Single-residue swaps in a nanobody designed against a CPCC domain protein

The target is a cysteine-rich CPCC domain-containing protein from Burkholderiaceae.

Target sequence: MDLEYQCNCCDYFTVDARGEWEICPVCFWEDDGFGLDDLDSWSGANHGLTLRQARANFARIGACCEAMRSKVLPVEERGRYRYVPRQV

Starting nanobody, numbered sequentially along the chain: QVQLQESGGGLVQPGGSLRLSCAASGFTFELYYMYWVRQAPEKGLEWVSTIYDDSSNVYYKDSVKGRFTVSRDNAKNTLYLQMNSLKPEDAAQYYCATVAEYRSGSKYRGQGTQVTVSS

Predicted complex (target, then binder):
């Protein structure tokens, strides 16, 4: 799949529309409008996580947080989305 | 087929209360997180509240915390939002929503119920 917008947590292109409460299937981040220019604000939709925390969690456990590990797309199935890693 | 039907909206004065309901069918309701989201005219969809599948955790947008209470009855496949101390900025179309297929990211929501707050 080649969706227009990149998830700000996991860097897979999984988002159809920015700022419309899209939920990324790869990491389960809920897009509430925070971008990579705001890594440290608390996201209410994401249970008080910041993007900095969520990105670090994804790198460590493959999900935005521990509670979502069982709900996200397994690593072997993520290849159906385009992936462009970004430095933050 | 996932179906969500919101009800309980209406016109209230500032400071008033409403209780929204969401009847769910077409999926195993008790296994999924449920959400309340809202949309004011000419604005994007705004997250309001999340409740976990067994009600173990509830989360609220800061501006509604202390005024809104989300709950669910898994035996009746129903989600609720008790809204107290309503303000003009709470006026919106309110939707219940779920991610019924986590691996695809497929989101479902109903047609919504209108909440209007005016003096």
């Amino acid at each position: 799949m080649d969706l227009e917008y990149q998830c700000n947590c996991c860097d897979y292109f999984t988002v159809d529309a920015r700022g419309e409460w899209e939920i990324c299937p790869v990491c389960f981040w809920e897009d509430d409008g925070f971008g990579l220019d705001d890594l440290d604000s608390w996201s209410g939709a994401n249970h008080g996580l910041t993007l900095r925390q969520a990105r670090a969690n994804f790198a460590r456990i493959g999900a935005c947080c521990e509670a979502m590990r069982s709900k996200v797309l397994p690593v072997e199935e993520r290849g159906r989305y385009r992936y462009v890693p970004r430095q933050v | 087929q996932v179906q969500l039907q919101e009800s309980g909206g209406g016109l209230v004065q500032p400071g008033g209360s409403l209780r929204l309901s969401c009847a769910a069918s077409g999926f195993t309701f008790e296994l999924y997180y449920m959400y309340w989201v809202r949309q004011a005219p000419e604005k994007g969809l705004e997250w309001v509240s999340t409740i976990y599948d067994d009600s173990s955790n509830v989360y609220y947008k800061d501006s509604v915390k202390g005024r809104f209470t989300v709950s669910r009855d898994n035996a009746k496949n129903t989600l609720y939002l008790q809204m107290n101390s309503l303000k003009p900025e709470d006026a919106a179309q309110y939707y219940c929503a779920t991610v019924a297929e986590y691996r695809s990211g497929s989101k479902y929501r109903g047609q919504g119920t209108q909440v209007t707050v005016s003096s």

All structures and binding effects described here are computed predictions, and experiments might show something different.

1. The first round swaps Thr50Tyr in the binder's CDR2, and the variant ranks far worse than the starting design. Thr50 only grazes target His47, and with tyrosine there the model cannot place the binder reliably. The site may lack room for an aromatic ring, and the threonine is kept.

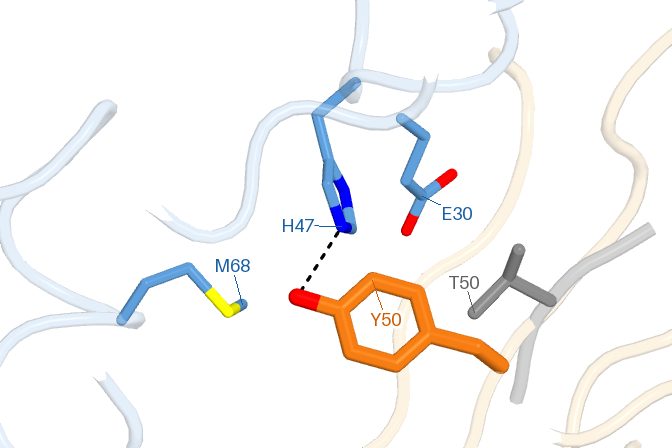
Thr50Tyr is shown with the old side chain in gray, the new one in orange, and target Glu30, His47 and Met68 in blue. Here and below, any dashes link polar atoms that lie close in one sampled model; the text goes by what most predictions agree on, which may be fewer bonds.

2. Tyr33Leu, in CDR1, is favored by the calculation over the starting design. The tyrosine rests against target Met68 and Lys71, both helical residues, whereas leucine keeps only Lys71. Binder Lys107 also loses its hydrogen bond to the backbone of target Trp21, so the contacts do not explain the gain. This variant becomes the best design so far.

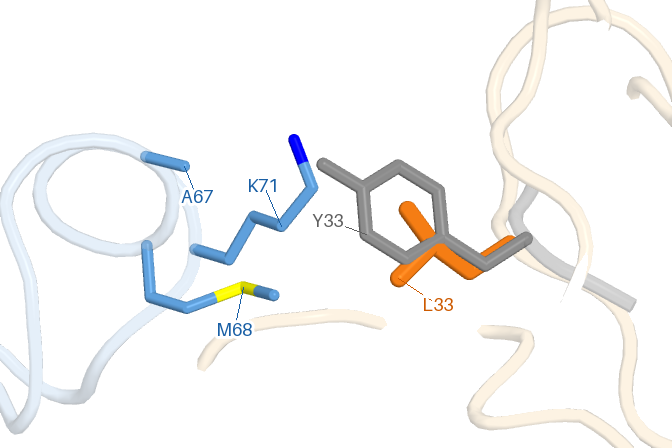
Tyr33Leu is shown beside target Ala67, Met68 and Lys71.

3. Ser104Glu, in CDR3, brings a predicted loss against the best design so far. Serine lightly brushes target Arg80 and Tyr81, and glutamate brushes only Arg80, forming no salt bridge despite its opposite charge. Binder Arg103 gains a salt bridge to target Glu77, while binder Leu33 parts from target Lys71. These mixed changes offer no clear cause, and the serine stays.

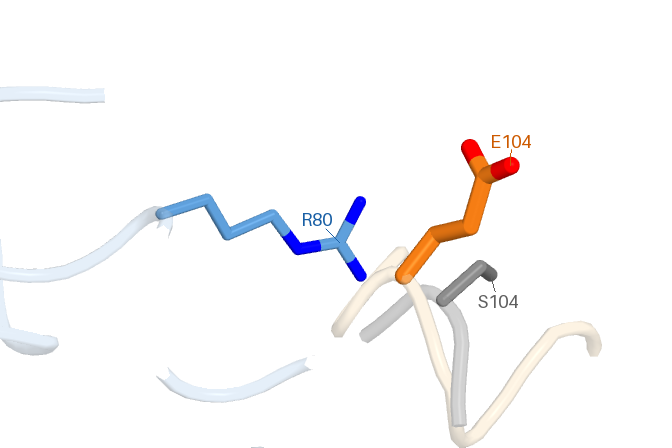
Ser104Glu appears with target Arg80.

4. With Tyr35Ala in CDR1, predicted affinity falls sharply. The tyrosine lies against target Trp21, Ile23 and Glu30, and the alanine variant has no dependable modelled complex. A methyl group probably cannot fill the space the ring occupies among these residues, and the swap is dropped.

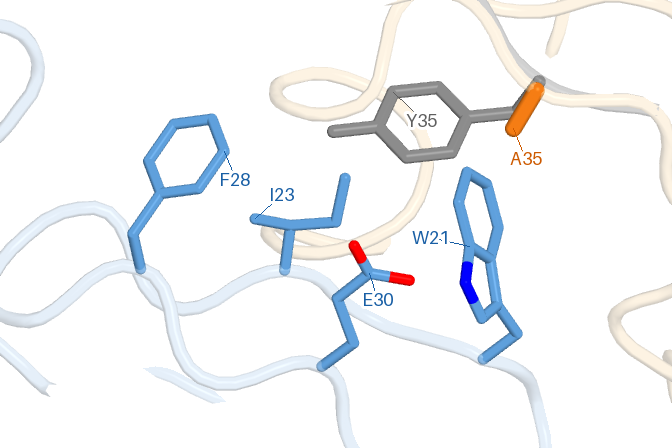
Tyr35Ala is laid onto the earlier design's pose, with target Trp21, Ile23, Phe28 and Glu30.

5. The CDR2 swap Tyr52Ile ranks worse than the best design so far. Tyr52 both leans on target His47 and hydrogen-bonds to it, while isoleucine leaves the binder's placement uncertain. A branched, wholly nonpolar side chain may suit the surroundings of this polar histidine poorly. Isoleucine is not carried forward.

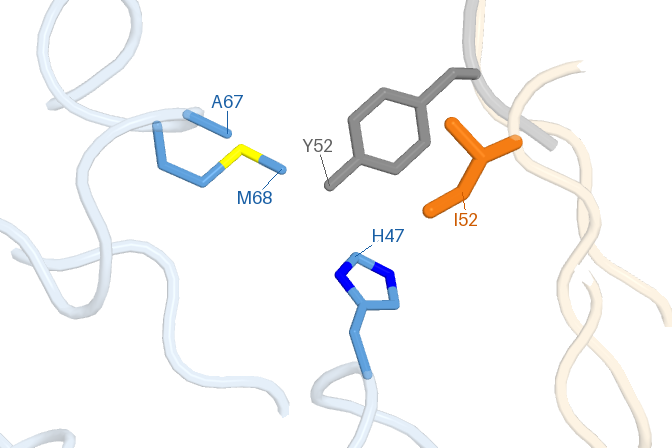
Tyr52Ile is drawn with target His47, Ala67 and Met68.

6. Tyr59Gln, also in CDR2, is strongly disfavored by the calculation. The tyrosine sits against target His47, and no well-defined binding arrangement emerges with glutamine. A flexible amide presumably cannot replace the broad, flat surface that a ring offers a histidine, and Tyr59 is retained.

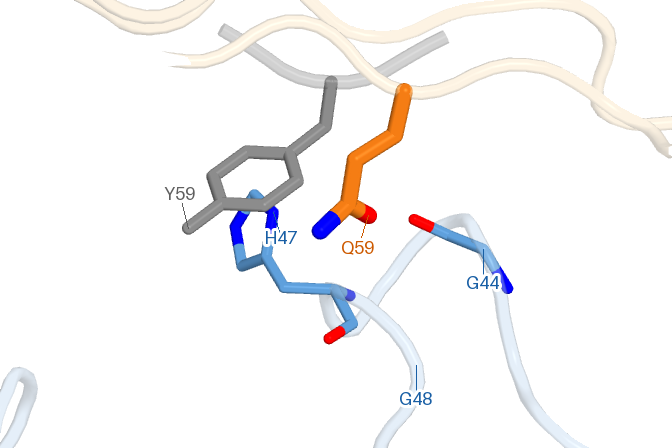
Tyr59Gln is shown near target Gly44, His47 and Gly48.

7. Lys107Trp, in CDR3, produces a large predicted loss. Lysine forms a salt bridge with Glu22 on a target strand, whereas the tryptophan variant cannot be positioned with confidence. Losing the positive charge is a likely cause, perhaps compounded by the bulky indole. The swap is discarded.

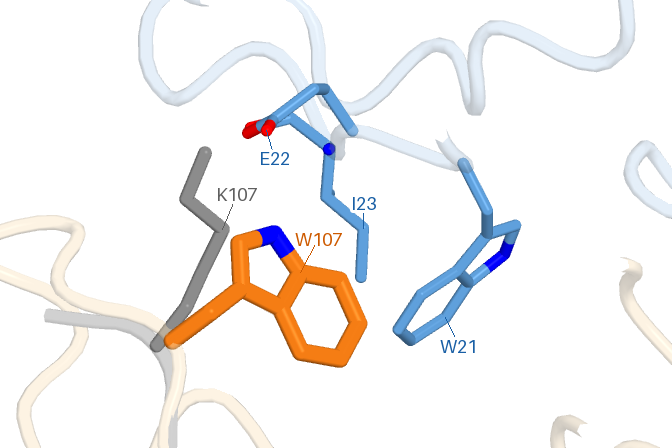
Lys107Trp is laid onto the earlier design's pose, with target Trp21, Glu22 and Ile23.

8. Tyr59Leu in CDR2 makes the nanobody much less likely to bind, by the model. The ring that meets target His47 is removed, and the modelled complex again becomes unreliable. Since leucine and glutamine both fare badly, the position seems to need aromatic shape more than hydrophobicity or polarity alone. Tyrosine stays.

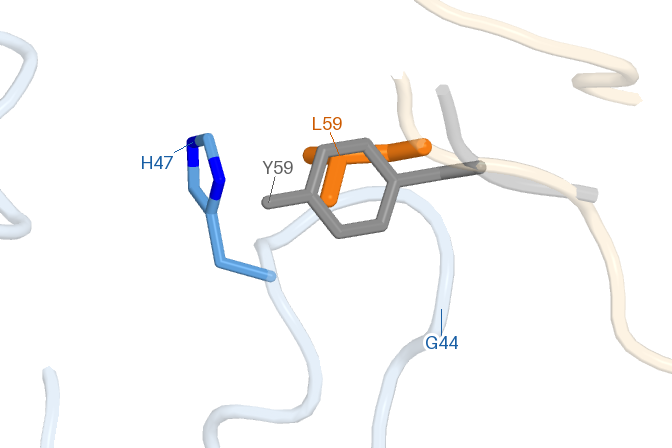
Tyr59Leu appears beside target Gly44 and His47.

9. Predicted affinity falls with Tyr102Asp in CDR3. Tyrosine lies against target Phe28 and Lys71, but aspartate makes no lasting contact. Binder Glu101 gains a salt bridge to target Lys71, and binder Lys107 regains packing and a backbone hydrogen bond at target Trp21. However, binder Leu33 loses target Lys71, and binder Leu45 loses its backbone hydrogen bond to target Glu20. The new interactions apparently do not repay these losses and the missing ring, and Tyr102 is kept.

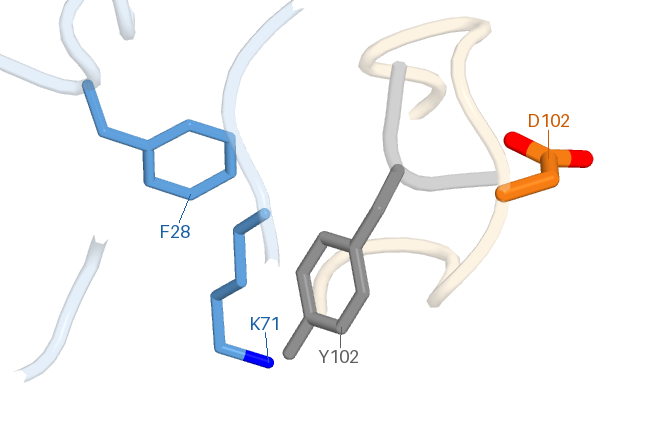
Tyr102Asp is drawn with target Phe28 and Lys71.

10. Tyr35Trp in CDR1 ranks far worse than the best design so far. Tyrosine's fit against target Trp21, Ile23 and Glu30 gives way to a complex the model cannot settle. Together with the alanine result, this suggests a closely fitted site where aromatic character alone is insufficient. The swap is set aside.

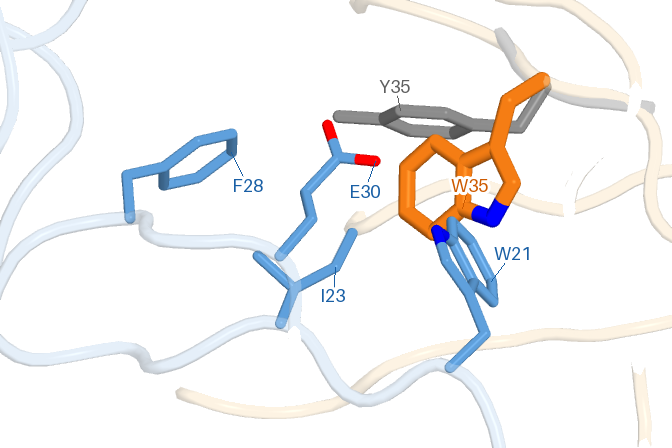
Tyr35Trp is laid onto the earlier design's pose, with target Trp21, Ile23, Phe28 and Glu30.

11. Lys107Arg, in CDR3, produces a large predicted gain. Arginine preserves the salt bridge to target Glu22 and adds packing against that residue and the neighboring Ile23, although binder Leu33 loses touch with target Lys71. The flat guanidinium group plausibly supplies the same charge with more surface to lay along the strand. The best design so far now carries Tyr33Leu and Lys107Arg.

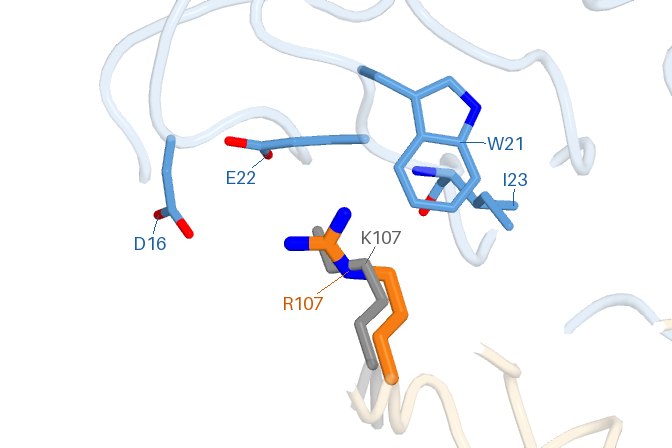
Lys107Arg is shown with target Asp16, Trp21, Glu22 and Ile23.

12. Arg107Ser, at the same CDR3 position, is heavily disfavored by the calculation. Arginine pairs with target Glu22 and rests against both it and Ile23, while the serine variant finds no trustworthy placement. Serine probably lacks both the reach and the charge for this role, and arginine is retained.

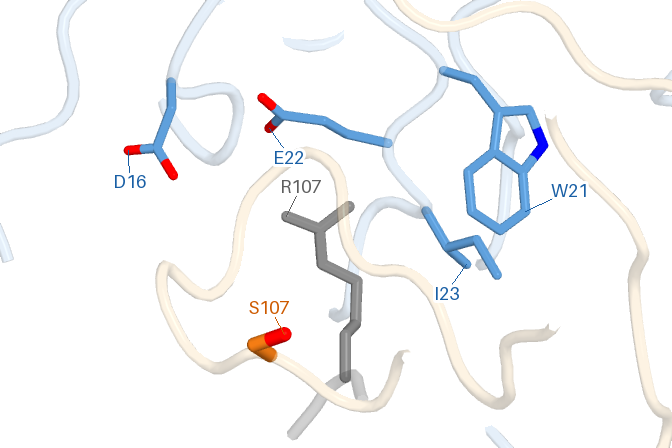
Arg107Ser is laid onto the earlier design's pose, with target Asp16, Trp21, Glu22 and Ile23.

13. With Val99Ile in CDR3, predicted affinity falls steeply. Isoleucine keeps valine's contact with target Phe28 and also reaches target Ile23, but the backbone-to-backbone hydrogen bond between binder Arg103 and target Lys71 disappears. The extra carbon may nudge the loop out of position, costing more than the added packing returns. Valine stays.

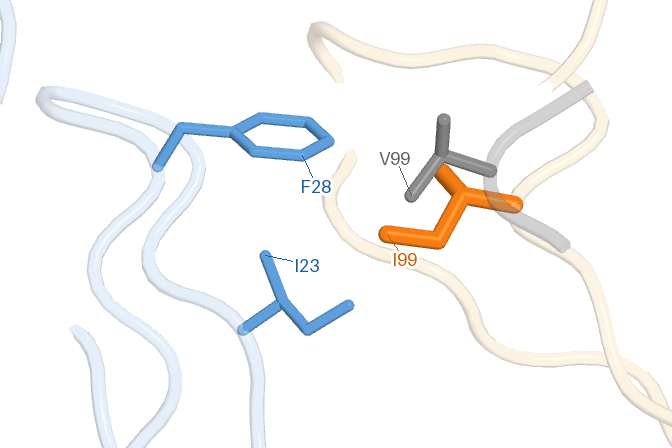
Val99Ile appears with target Ile23 and Phe28.

14. Arg107Leu in CDR3 ranks far worse than the best design so far. In place of arginine's salt bridge to target Glu22 and its packing along that strand, leucine yields no reliable bound arrangement. Tryptophan, serine and leucine differ widely in size but are all neutral, which points to positive charge as the requirement. Arginine is kept.

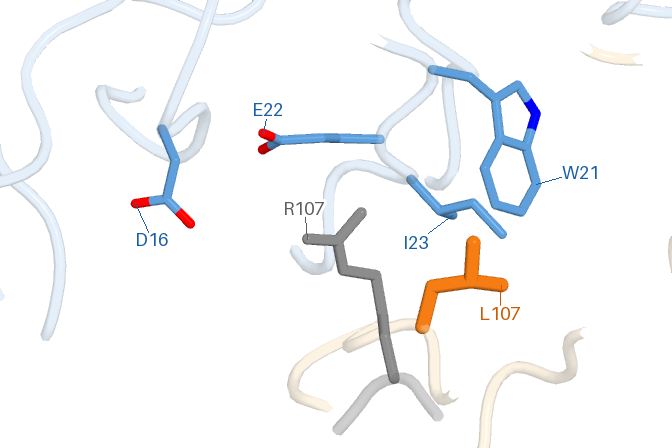
Arg107Leu is laid onto the earlier design's pose, with target Asp16, Trp21, Glu22 and Ile23.

15. Tyr52Glu in CDR2 makes the nanobody more likely to bind, by the model. Tyrosine's hydrogen bond and packing with target His47 are lost, and glutamate holds no persistent contact. Elsewhere, binder Tyr35 picks up target Glu30, and binder Arg107 reaches target Pro25. The benefit may therefore be indirect, and the contrast with isoleucine suggests that polarity matters more here than touching the histidine. The swap joins the best design so far.

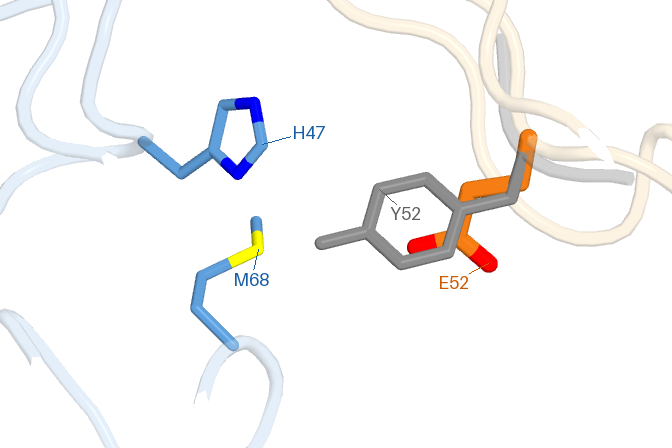
Tyr52Glu is drawn with target His47 and Met68.

16. Tyr35Asn in CDR1 leads to a large predicted loss. Without the ring against target Trp21, Ile23 and Glu30, the binder's position is again uncertain. Asparagine is polar but probably too short to span this patch, and the tyrosine remains.

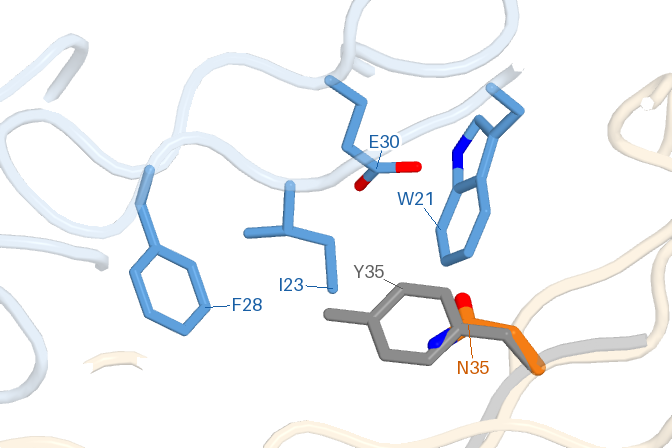
Tyr35Asn is laid onto the earlier design's pose, with target Trp21, Ile23, Phe28 and Glu30.

The best design overall combines Tyr33Leu, Tyr52Glu and Lys107Arg. It ranks far better than the starting design, and its interface is predicted with confidence.

Final sequence: QVQLQESGGGLVQPGGSLRLSCAASGFTFELYLMYWVRQAPEKGLEWVSTIEDDSSNVYYKDSVKGRFTVSRDNAKNTLYLQMNSLKPEDAAQYYCATVAEYRSGSRYRGQGTQVTVSS

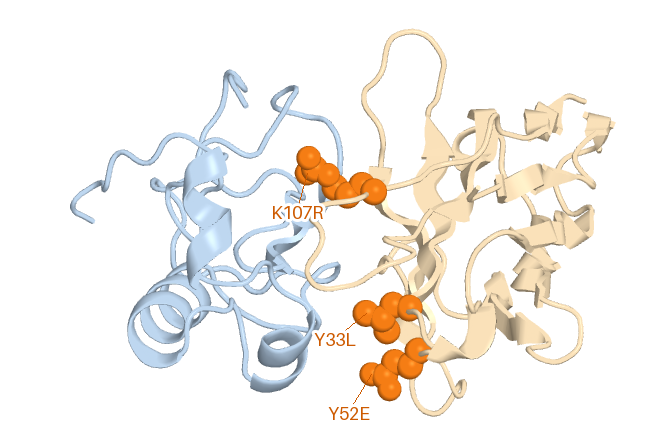
The final complex is shown with the target in pale blue, the binder in pale orange, and side chains that differ from the start as orange spheres.

The predictions favor a binder that surrounds target Trp21, here with Tyr35, Ala97 and the framework residues Val37 and Trp47, while the backbone of binder Leu45 hydrogen-bonds to target Glu20 and Trp21. Of these binder positions only 35 is varied, and tyrosine far outranks alanine, asparagine and tryptophan. They also favor a long, positive side chain at binder position 107, preferably arginine. In the final model it forms a salt bridge with target Glu22, rests against target Pro25 and hydrogen-bonds to the backbone of target Thr14 and Ile23.

Tyrosine is preferred at binder position 59, against target His47, and at 102, against target Phe28 and Lys71. Valine suits position 99, beside target Phe28, possibly because it lets binder Arg103 keep its backbone bond to target Lys71. Leucine at 33 and glutamate at 52 are favored too, though neither makes a steady contact in the final complex. By the calculation, the changes to avoid are removing the charge at 107, replacing the tyrosines at 35, 59 or 102, adding bulk at 50 or 99, and placing isoleucine at 52 or glutamate at 104.